The target is an S4 domain-containing protein from Neomegalonema.

Target sequence: MKRDGRGGAKSAPPEALAESSEESGGARRLDKWLFAARWFRTRAAAAEAVASGAVRRNGIRCVKPGQTLNPGDVLTIRRARDVALIRVLAFADRRGGAEQAQGLYQEIGSDHAEPDLASKDARA

Starting antibody Fv, numbered sequentially along each chain: VH: QVQLQQSRAELARPGASVKMSCKASGYTLTDNEDQWVKQRPGQALEWIGYILDEEGTTKNNQKFKDKATLTADKSSSTAYMQLSSLTSDDSAVYYCARLEYFNTYWGQGTTLTVSS VL: DIVLTQSPAILSVTPGDSVSLSCRASQSVFKFLHWYQQRSHESPRLLITYASNRASGIPSRFSGNGSGTDFTLNINSVETEDFGMYFCQQDFDDPDTFGGGTKLEIK

Folding the sequences together gives this model.
């Protein structure tokens, strides 16, 4: 059975978010996801960062802001003062609060994460 | 597992051009990033640039912007590098490398010798 | 360009020894630091990516750590096939750059 999102025995990404992404169009776009996950302050900044080569998908530079993401994709996100390595877990139709945004991904940890920052990752 | 087969060794005269190839086999991905690297004997690797085969987007190290031209043919899974206006400084082994899911696959290298 | 300085230039060891190789970047590359092995007359082989992640098929005796400017490749219990050159590479900022290498040789 393909995951259709009913009665999940698993803690898979929220079915409603994944289903809305595919049927509403665009929610699985790289730029929209980056904005919804709060990696960039605006959708335009996310699109510009992608187009400039600041984002890699599965180790490969991705320059298409409209690139469709899949659950399990690994992103490398370079920003002005930091870099993040994360796995995509879920999608959202729009940008929500910080807790919802953190549910969209899992940080692929480094043993050298900053002590205070590491205590707040997708732990839990 | 992906395998990269590079074209045979080249012998060229100063001022000529050569075009090297790098053919991928073993499986296919929809979007690929191929990189090119130069290594002179006993020296460190030097990055030339990359090409994204789906978009055709390229970027070269500034040192190579007028030296190397990167192209790709996605239908044959082959990347190409053309080196122009050859000098003896261009004599080296040239590698292609394909980035993949937290790995990098390397071709066997193509030796270029530029001599009068 | 970001300069990567590797030390030592040559490391002479006996099989079974454990060693650490250093790579220092001229400015922060965060975790964008990768380690390669190149045996004589061979293509490079990726060992460690993003500072600490072993590439597929790499033995567990290889490990990496560090972030920012200071990085270490560790080889626990060196085996005879481990002798050769080791390079670090950064791909945080263009152009990508490589260190000058550390030669691991038999004592």
């Amino acid at each position: 059975m393909k995951r259709d999102g009913r009665g999940g025995a698993k803690s898979a990404p929220p079915e409603a978010l994944a289903e809305s992404s595919e049927e509403s169009g665009g929610a699985r776009r790289l730029d929209k996801w980056l904005f919804a996950a709060r990696w960039f302050r605006t959708r335009a900044a996310a699109a510009e960062a992608v187009a400039s080569g600041a984002v890699r998908r599965n180790g490969i530079r991705c320059v298409k802001p409209g690139q469709t993401l899949n659950p399990g994709d690994v992103l490398t996100i370079r920003r002005a003062r930091d870099v993040a390595l994360i796995r995509v877990l879920a999608f959202a139709d729009r940008r929500g609060g910080a807790e919802q945004a953190q549910g969209l991904y899992q940080e692929i940890g480094s043993d050298h994460a900053e002590p205070d920052l590491a205590s707040k990752d997708a732990r839990a | 597992q992906v395998q990269l087969q590079q074209s045979r060794a080249e012998l060229a005269r100063p001022g000529a051009s050569v075009k090297m190839s790098c053919k991928a086999s073993g499986y296919t991905l929809t979007d690929n990033e191929d990189q090119w690297v130069k290594q002179r004997p006993g020296q460190a690797l030097e990055w030339i640039g990359y090409i994204l085969d789906e978009e055709g987007t390229t970027k070269n190290n500034q040192k190579f912007k007028d030296k190397a031209t990167l192209t790709a043919d996605k239908s044959s899974s082959t990347a190409y590098m053309q080196l122009s206006s050859l000098t003896s400084d261009d004599s080296a082994v040239y590698y292609c490398a394909r980035l993949e899911y937290f790995n990098t696959y390397w071709g066997q290298g193509t030796t270029l010798t530029v001599s009068s | 360009d970001i300069v990567l300085t590797q030390s030592p230039a040559i490391l002479s060891v006996t099989p079974g020894d454990s060693v650490s190789l250093s790579c220092r970047a001229s400015q922060s590359v965060f975790k964008f630091l990768h380690w390669y092995q190149q045996r004589s007359h061979e293509s490079p082989r990726l060992l460690i990516t993003y500072a600490s992640n072993r590439a597929s098929g790499i033995p567990s005796r290889f490990s990496g750590n560090g972030s920012g400017t200071d990085f270490t490749l560790n080889i626990n219990s060196v085996e005879t096939e481990d002798f050769g050159m080791y390079f670090c590479q950064q791909d945080f900022d263009d152009p990508d750059t490589f260190g000058g290498g550390t030669k691991l040789e038999i004592k």

Nothing here is measured experimentally; all structures and binding effects are computational predictions.

The thing to know about light-chain F32L+D96E is that it greatly strengthens the predicted interaction. The starting design has no reliable placement on the target, whereas this variant does. Light-chain L32 rests against target T76 and V83, and light-chain E96 forms salt bridges with target R56 and R61. Leucine may fit that strand surface better than a bulky ring, and glutamate reaches farther than aspartate, but their contributions cannot be separated. This variant becomes the incumbent, the best design so far and the base for further substitutions.

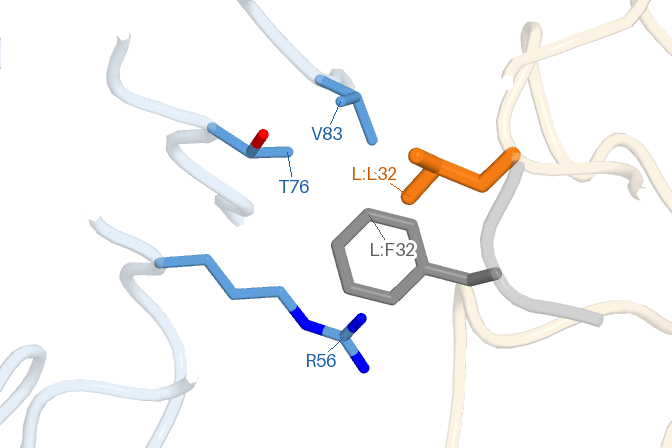
Light-chain F32L is shown with target R56, T76 and V83, with the old side chain gray, the new one orange and target residues blue. Throughout, dashed lines are the polar contacts of just the one model drawn; some don't hold up in repeat predictions, and the text doesn't count them.

Judged against the incumbent, the light-chain F92Y variant's predicted hold is neither firmer nor looser. Both residues lie against target R78 and V83 and hydrogen-bond to R78 through their backbone, so the added hydroxyl seems to offer little. Heavy-chain F102 also loses contact with target V74. Light-chain F92 stays.

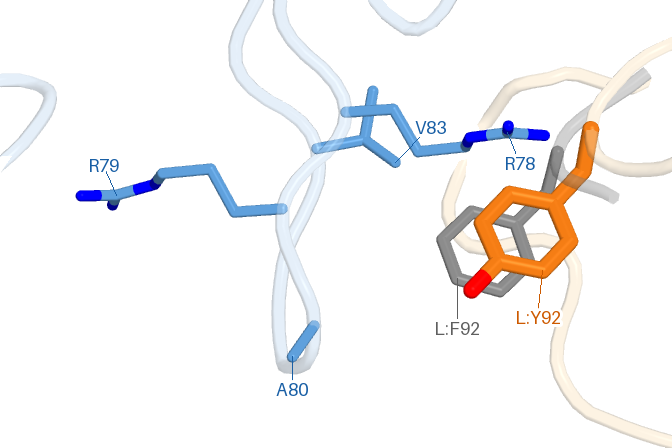
Light-chain F92Y is shown with target R78, R79, A80 and V83.

If heavy-chain E33D+L52E is introduced, binding is expected to weaken. Heavy-chain E33 makes a salt bridge with target R61 and a hydrogen bond to its backbone, while the shorter D33 only leans on target I60. Heavy-chain L52 covers target R61 and V63, but E52 finds no lasting partner. The binder shifts, bringing heavy-chain Y101 onto target L85 while separating heavy-chain E55 from target V63 and light-chain D93 from target R78. Lost reach and lost hydrophobic contact are both plausible causes, and neither substitution is kept.

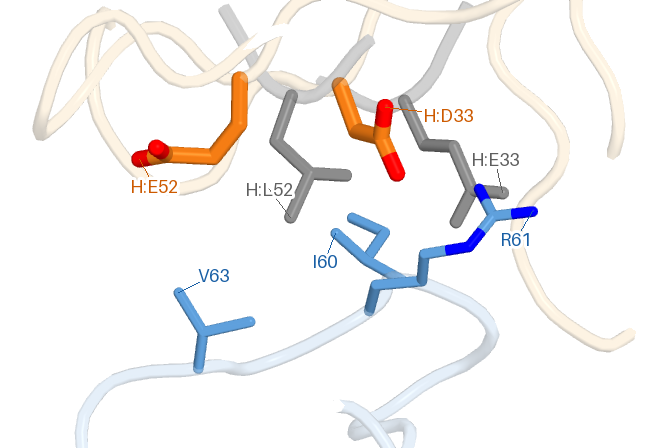
Heavy-chain E33D+L52E is shown with target I60, R61 and V63.

Light-chain F30Q+Y50G weakens the modelled interaction. Light-chain F30 spreads across target R81, D82 and V83. Glutamine keeps the latter two and hydrogen-bonds to their backbone, but gives up R81. Glycine, having no side chain, cannot replace light-chain Y50 against target L85. The pose moves, and other binder residues lose contacts with target V63, V74 and V83. The new hydrogen bonds apparently do not repay the lost packing, so the incumbent stands.

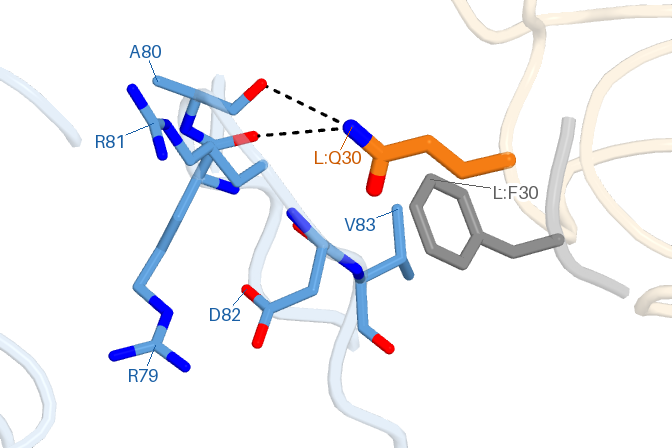
Light-chain F30Q is shown with target R79 through V83.

With light-chain D91E, the computed hold is about as firm as the incumbent's. Either acid sits against target R56 and forms a salt bridge with it, suggesting that extra length adds nothing when the partner is already within reach. The substitution is not carried forward.

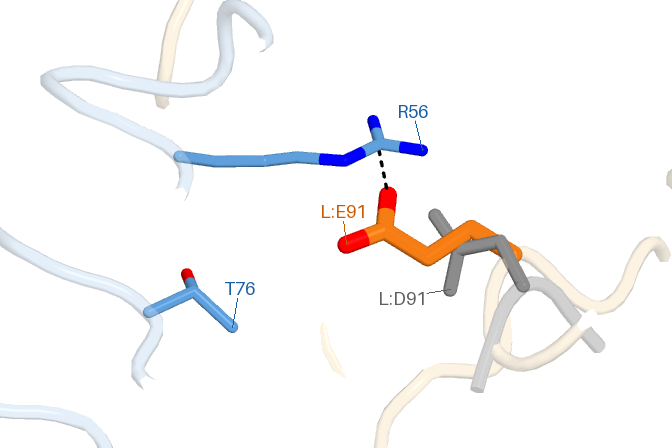
Light-chain D91E is shown with target R56 and T76.

If heavy-chain Y50D is introduced, predicted binding weakens sharply. The tyrosine lies against target R61, and with aspartate there the binder has no dependable pose. An acid may look like a natural partner for arginine, but this arginine already has acidic partners and probably benefits more from a broad aromatic surface. The tyrosine stays.

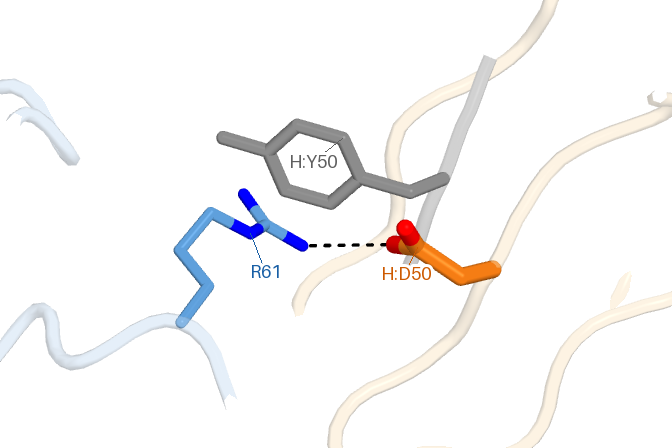
Heavy-chain Y50D is shown with target R61.

The thing to know about heavy-chain E55Q + light-chain F30N is that it weakens the predicted interaction. Heavy-chain E55 contacts target V63 and K64, whereas neutral Q55 retains only V63. Light-chain N30 merely grazes target V83, where phenylalanine covers R81 through V83. As the binder shifts, packing on target V74, R56 and R78 is also lost. Both variants lacking light-chain F30 fare worse, which suggests the ring matters, although neither isolates it. The pair is dropped.

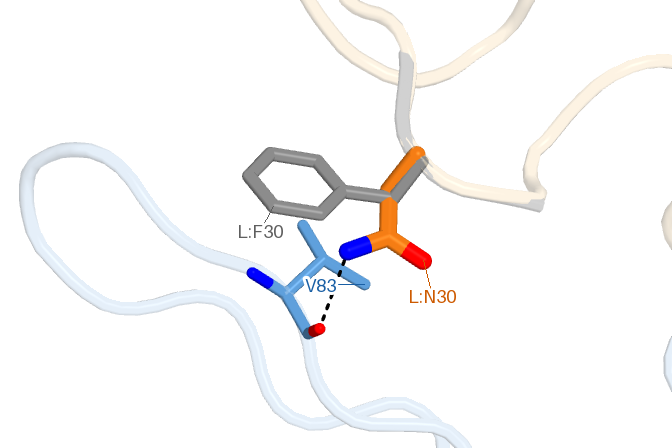
Light-chain F30N is shown with target V83, with the old binder overlaid on the new pose.

Judged against the incumbent, the heavy-chain F102N variant's predicted hold is firmer. Phenylalanine touches target V74, while asparagine makes no persistent target contact. The pose adjusts, and heavy-chain E55 leaves target V63. These contacts do not explain the gain. The variant becomes the incumbent.

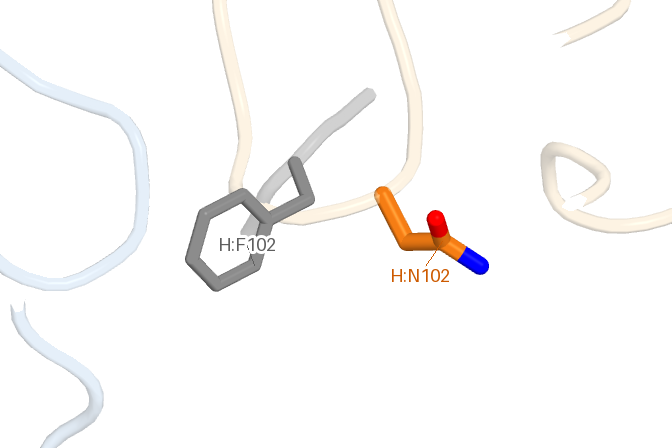
Heavy-chain F102N is shown with the old binder overlaid on the new pose and no target residue near enough to draw.

If light-chain L32I is introduced, binding is expected to weaken. Both isomers contact target V83, and heavy-chain D31 even gains a salt bridge with target K64, so the contacts give no clear reason. Isoleucine branches closer to the backbone and may fit this spot less comfortably. Leucine is retained.

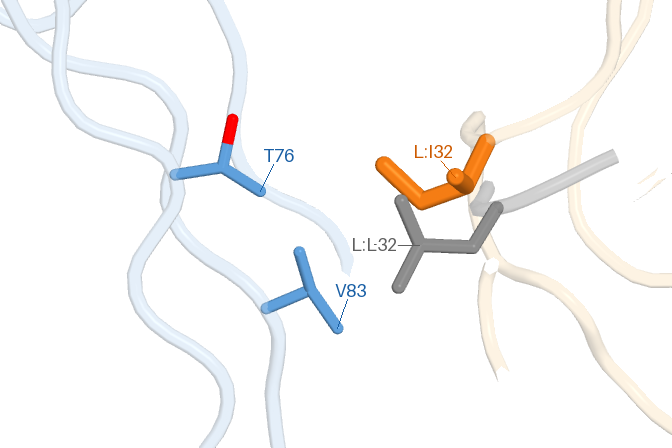
Light-chain L32I is shown with target T76 and V83.

Heavy-chain E33Y + light-chain D93Q greatly weakens the modelled interaction, leaving no trustworthy pose. In the incumbent, heavy-chain E33 forms salt bridges with target R56 and R61, rests against I60 and R61, and hydrogen-bonds to the R61 backbone. Light-chain D93 only brushes target R78. Replacing the well-connected glutamate with a bulky, neutral ring is the likelier cause, though the pairing prevents certainty. Both substitutions are discarded.

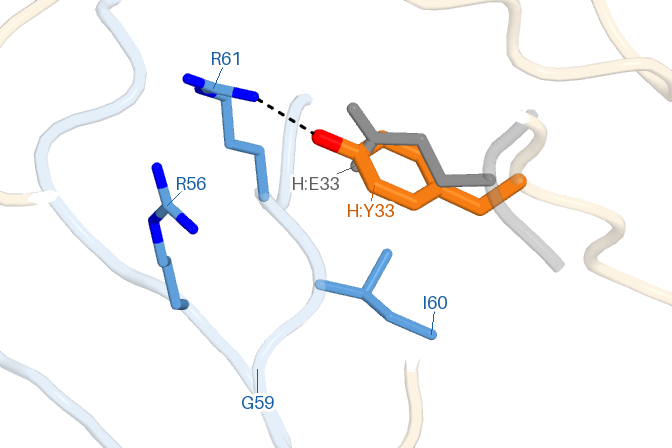
Heavy-chain E33Y is shown with target R56, G59, I60 and R61.

Compared with the incumbent's, the heavy-chain L99I variant's computed hold is essentially unchanged. Leucine skims target R56, G59 and I60, and isoleucine skims just the last two, while light-chain D91 gains a backbone hydrogen bond to R56. Such light contact may make branching unimportant here. The incumbent stands.

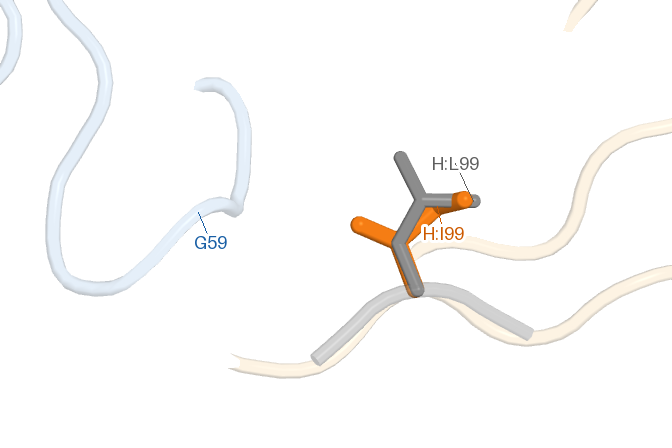
Heavy-chain L99I is shown with target G59, with the old binder overlaid on the new pose.

If heavy-chain T57I is introduced, predicted binding stays about the same. Both side chains hardly reach target V63, although a shift in pose returns heavy-chain E55 to that valine. The position seems too peripheral to reward added hydrophobicity, and threonine stays.

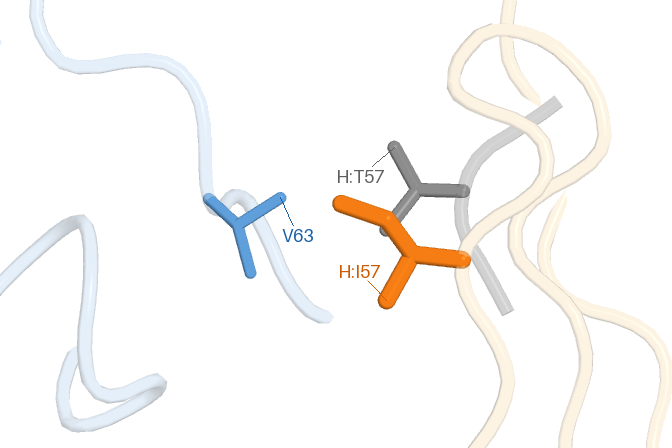
Heavy-chain T57I is shown with target V63.

Light-chain D91N strengthens the predicted interaction. Aspartate forms a salt bridge with target R56, whereas the similarly sized, neutral asparagine simply packs against it. Heavy-chain E55 also loses a salt bridge with target K64. Since heavy-chain E33 and light-chain E96 already pair with R56, another acid may add more repulsion and desolvation cost than attraction. That reading also fits glutamate's earlier failure to help here. This variant becomes the incumbent.

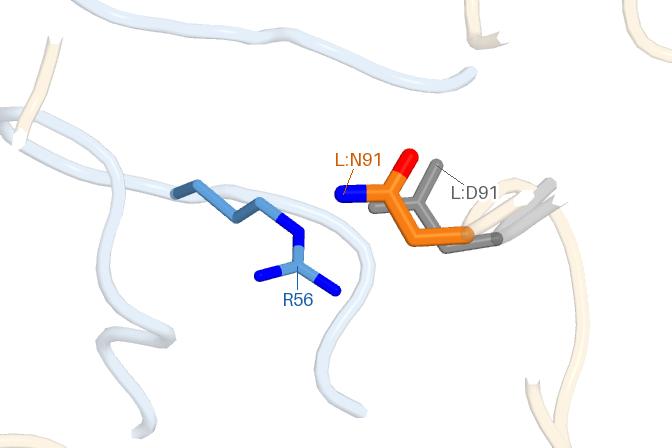
Light-chain D91N is shown with target R56.

Judged against the incumbent, the heavy-chain L99E + light-chain Y50W variant's predicted hold is looser. Tryptophan keeps the tyrosine's contacts with target V83 and L85 and adds T76 and A84 in a shifted pose. Heavy-chain E99 grazes target G59 and I60 but loses leucine's faint contact with R56. An unpaired charge or an oversized ring could be responsible, and neither substitution is kept.

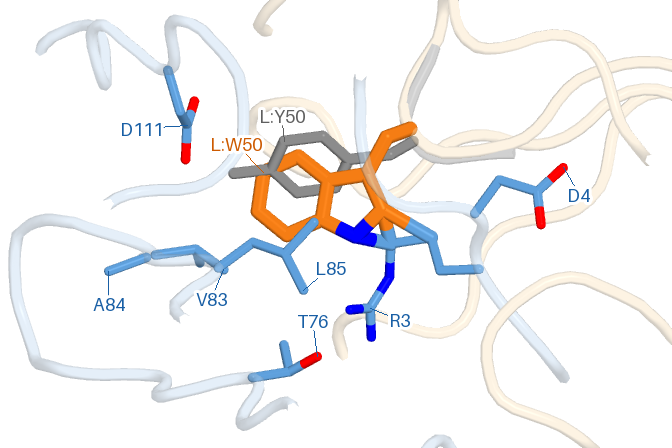
Light-chain Y50W is shown with target residues including T76, V83, A84 and L85, with the old binder overlaid on the new pose.

The best design overall carries heavy-chain F102N and light-chain F32L+D91N+D96E, and is predicted to bind far better than the start.

Final sequence: VH: QVQLQQSRAELARPGASVKMSCKASGYTLTDNEDQWVKQRPGQALEWIGYILDEEGTTKNNQKFKDKATLTADKSSSTAYMQLSSLTSDDSAVYYCARLEYNNTYWGQGTTLTVSS VL: DIVLTQSPAILSVTPGDSVSLSCRASQSVFKLLHWYQQRSHESPRLLITYASNRASGIPSRFSGNGSGTDFTLNINSVETEDFGMYFCQQNFDDPETFGGGTKLEIK

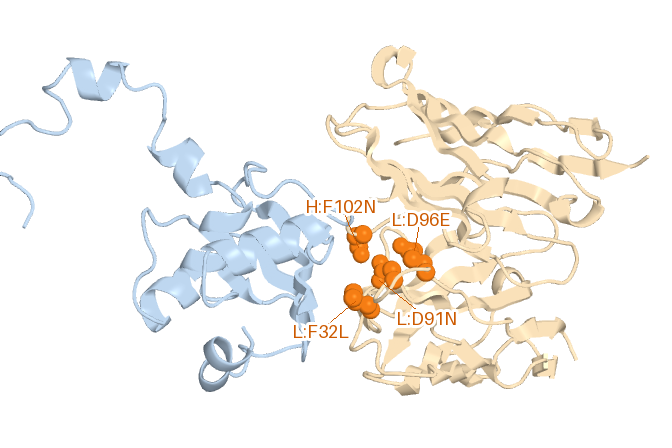
The final complex is shown with the target pale blue, the binder pale orange and side chains that differ from the start as orange spheres.

The predictions favor a binder that meets target R56 and R61 with well-placed acids. Heavy-chain E33 and light-chain E96 reach both, and light-chain D94 pairs with R61. Beside these, neutral packing is preferred, with aromatic heavy-chain Y50 on R61 and the amide of light-chain N91 on R56.

Around target V83, the favored side chains are hydrophobic: leucine at light-chain 32, accompanied by the rings of light-chain F30, Y50 and F92. Heavy-chain L52 covers target V63, and heavy-chain Y101 contacts target V74 and pairs backbones with N58. Heavy-chain 102 does better with asparagine than phenylalanine.

The predictions argue against crowding more acids around the arginines, placing isoleucine at light-chain 32 and, less certainly, replacing heavy-chain E33 or stripping away the light-chain rings. Extra contacts alone do not reliably improve predicted binding.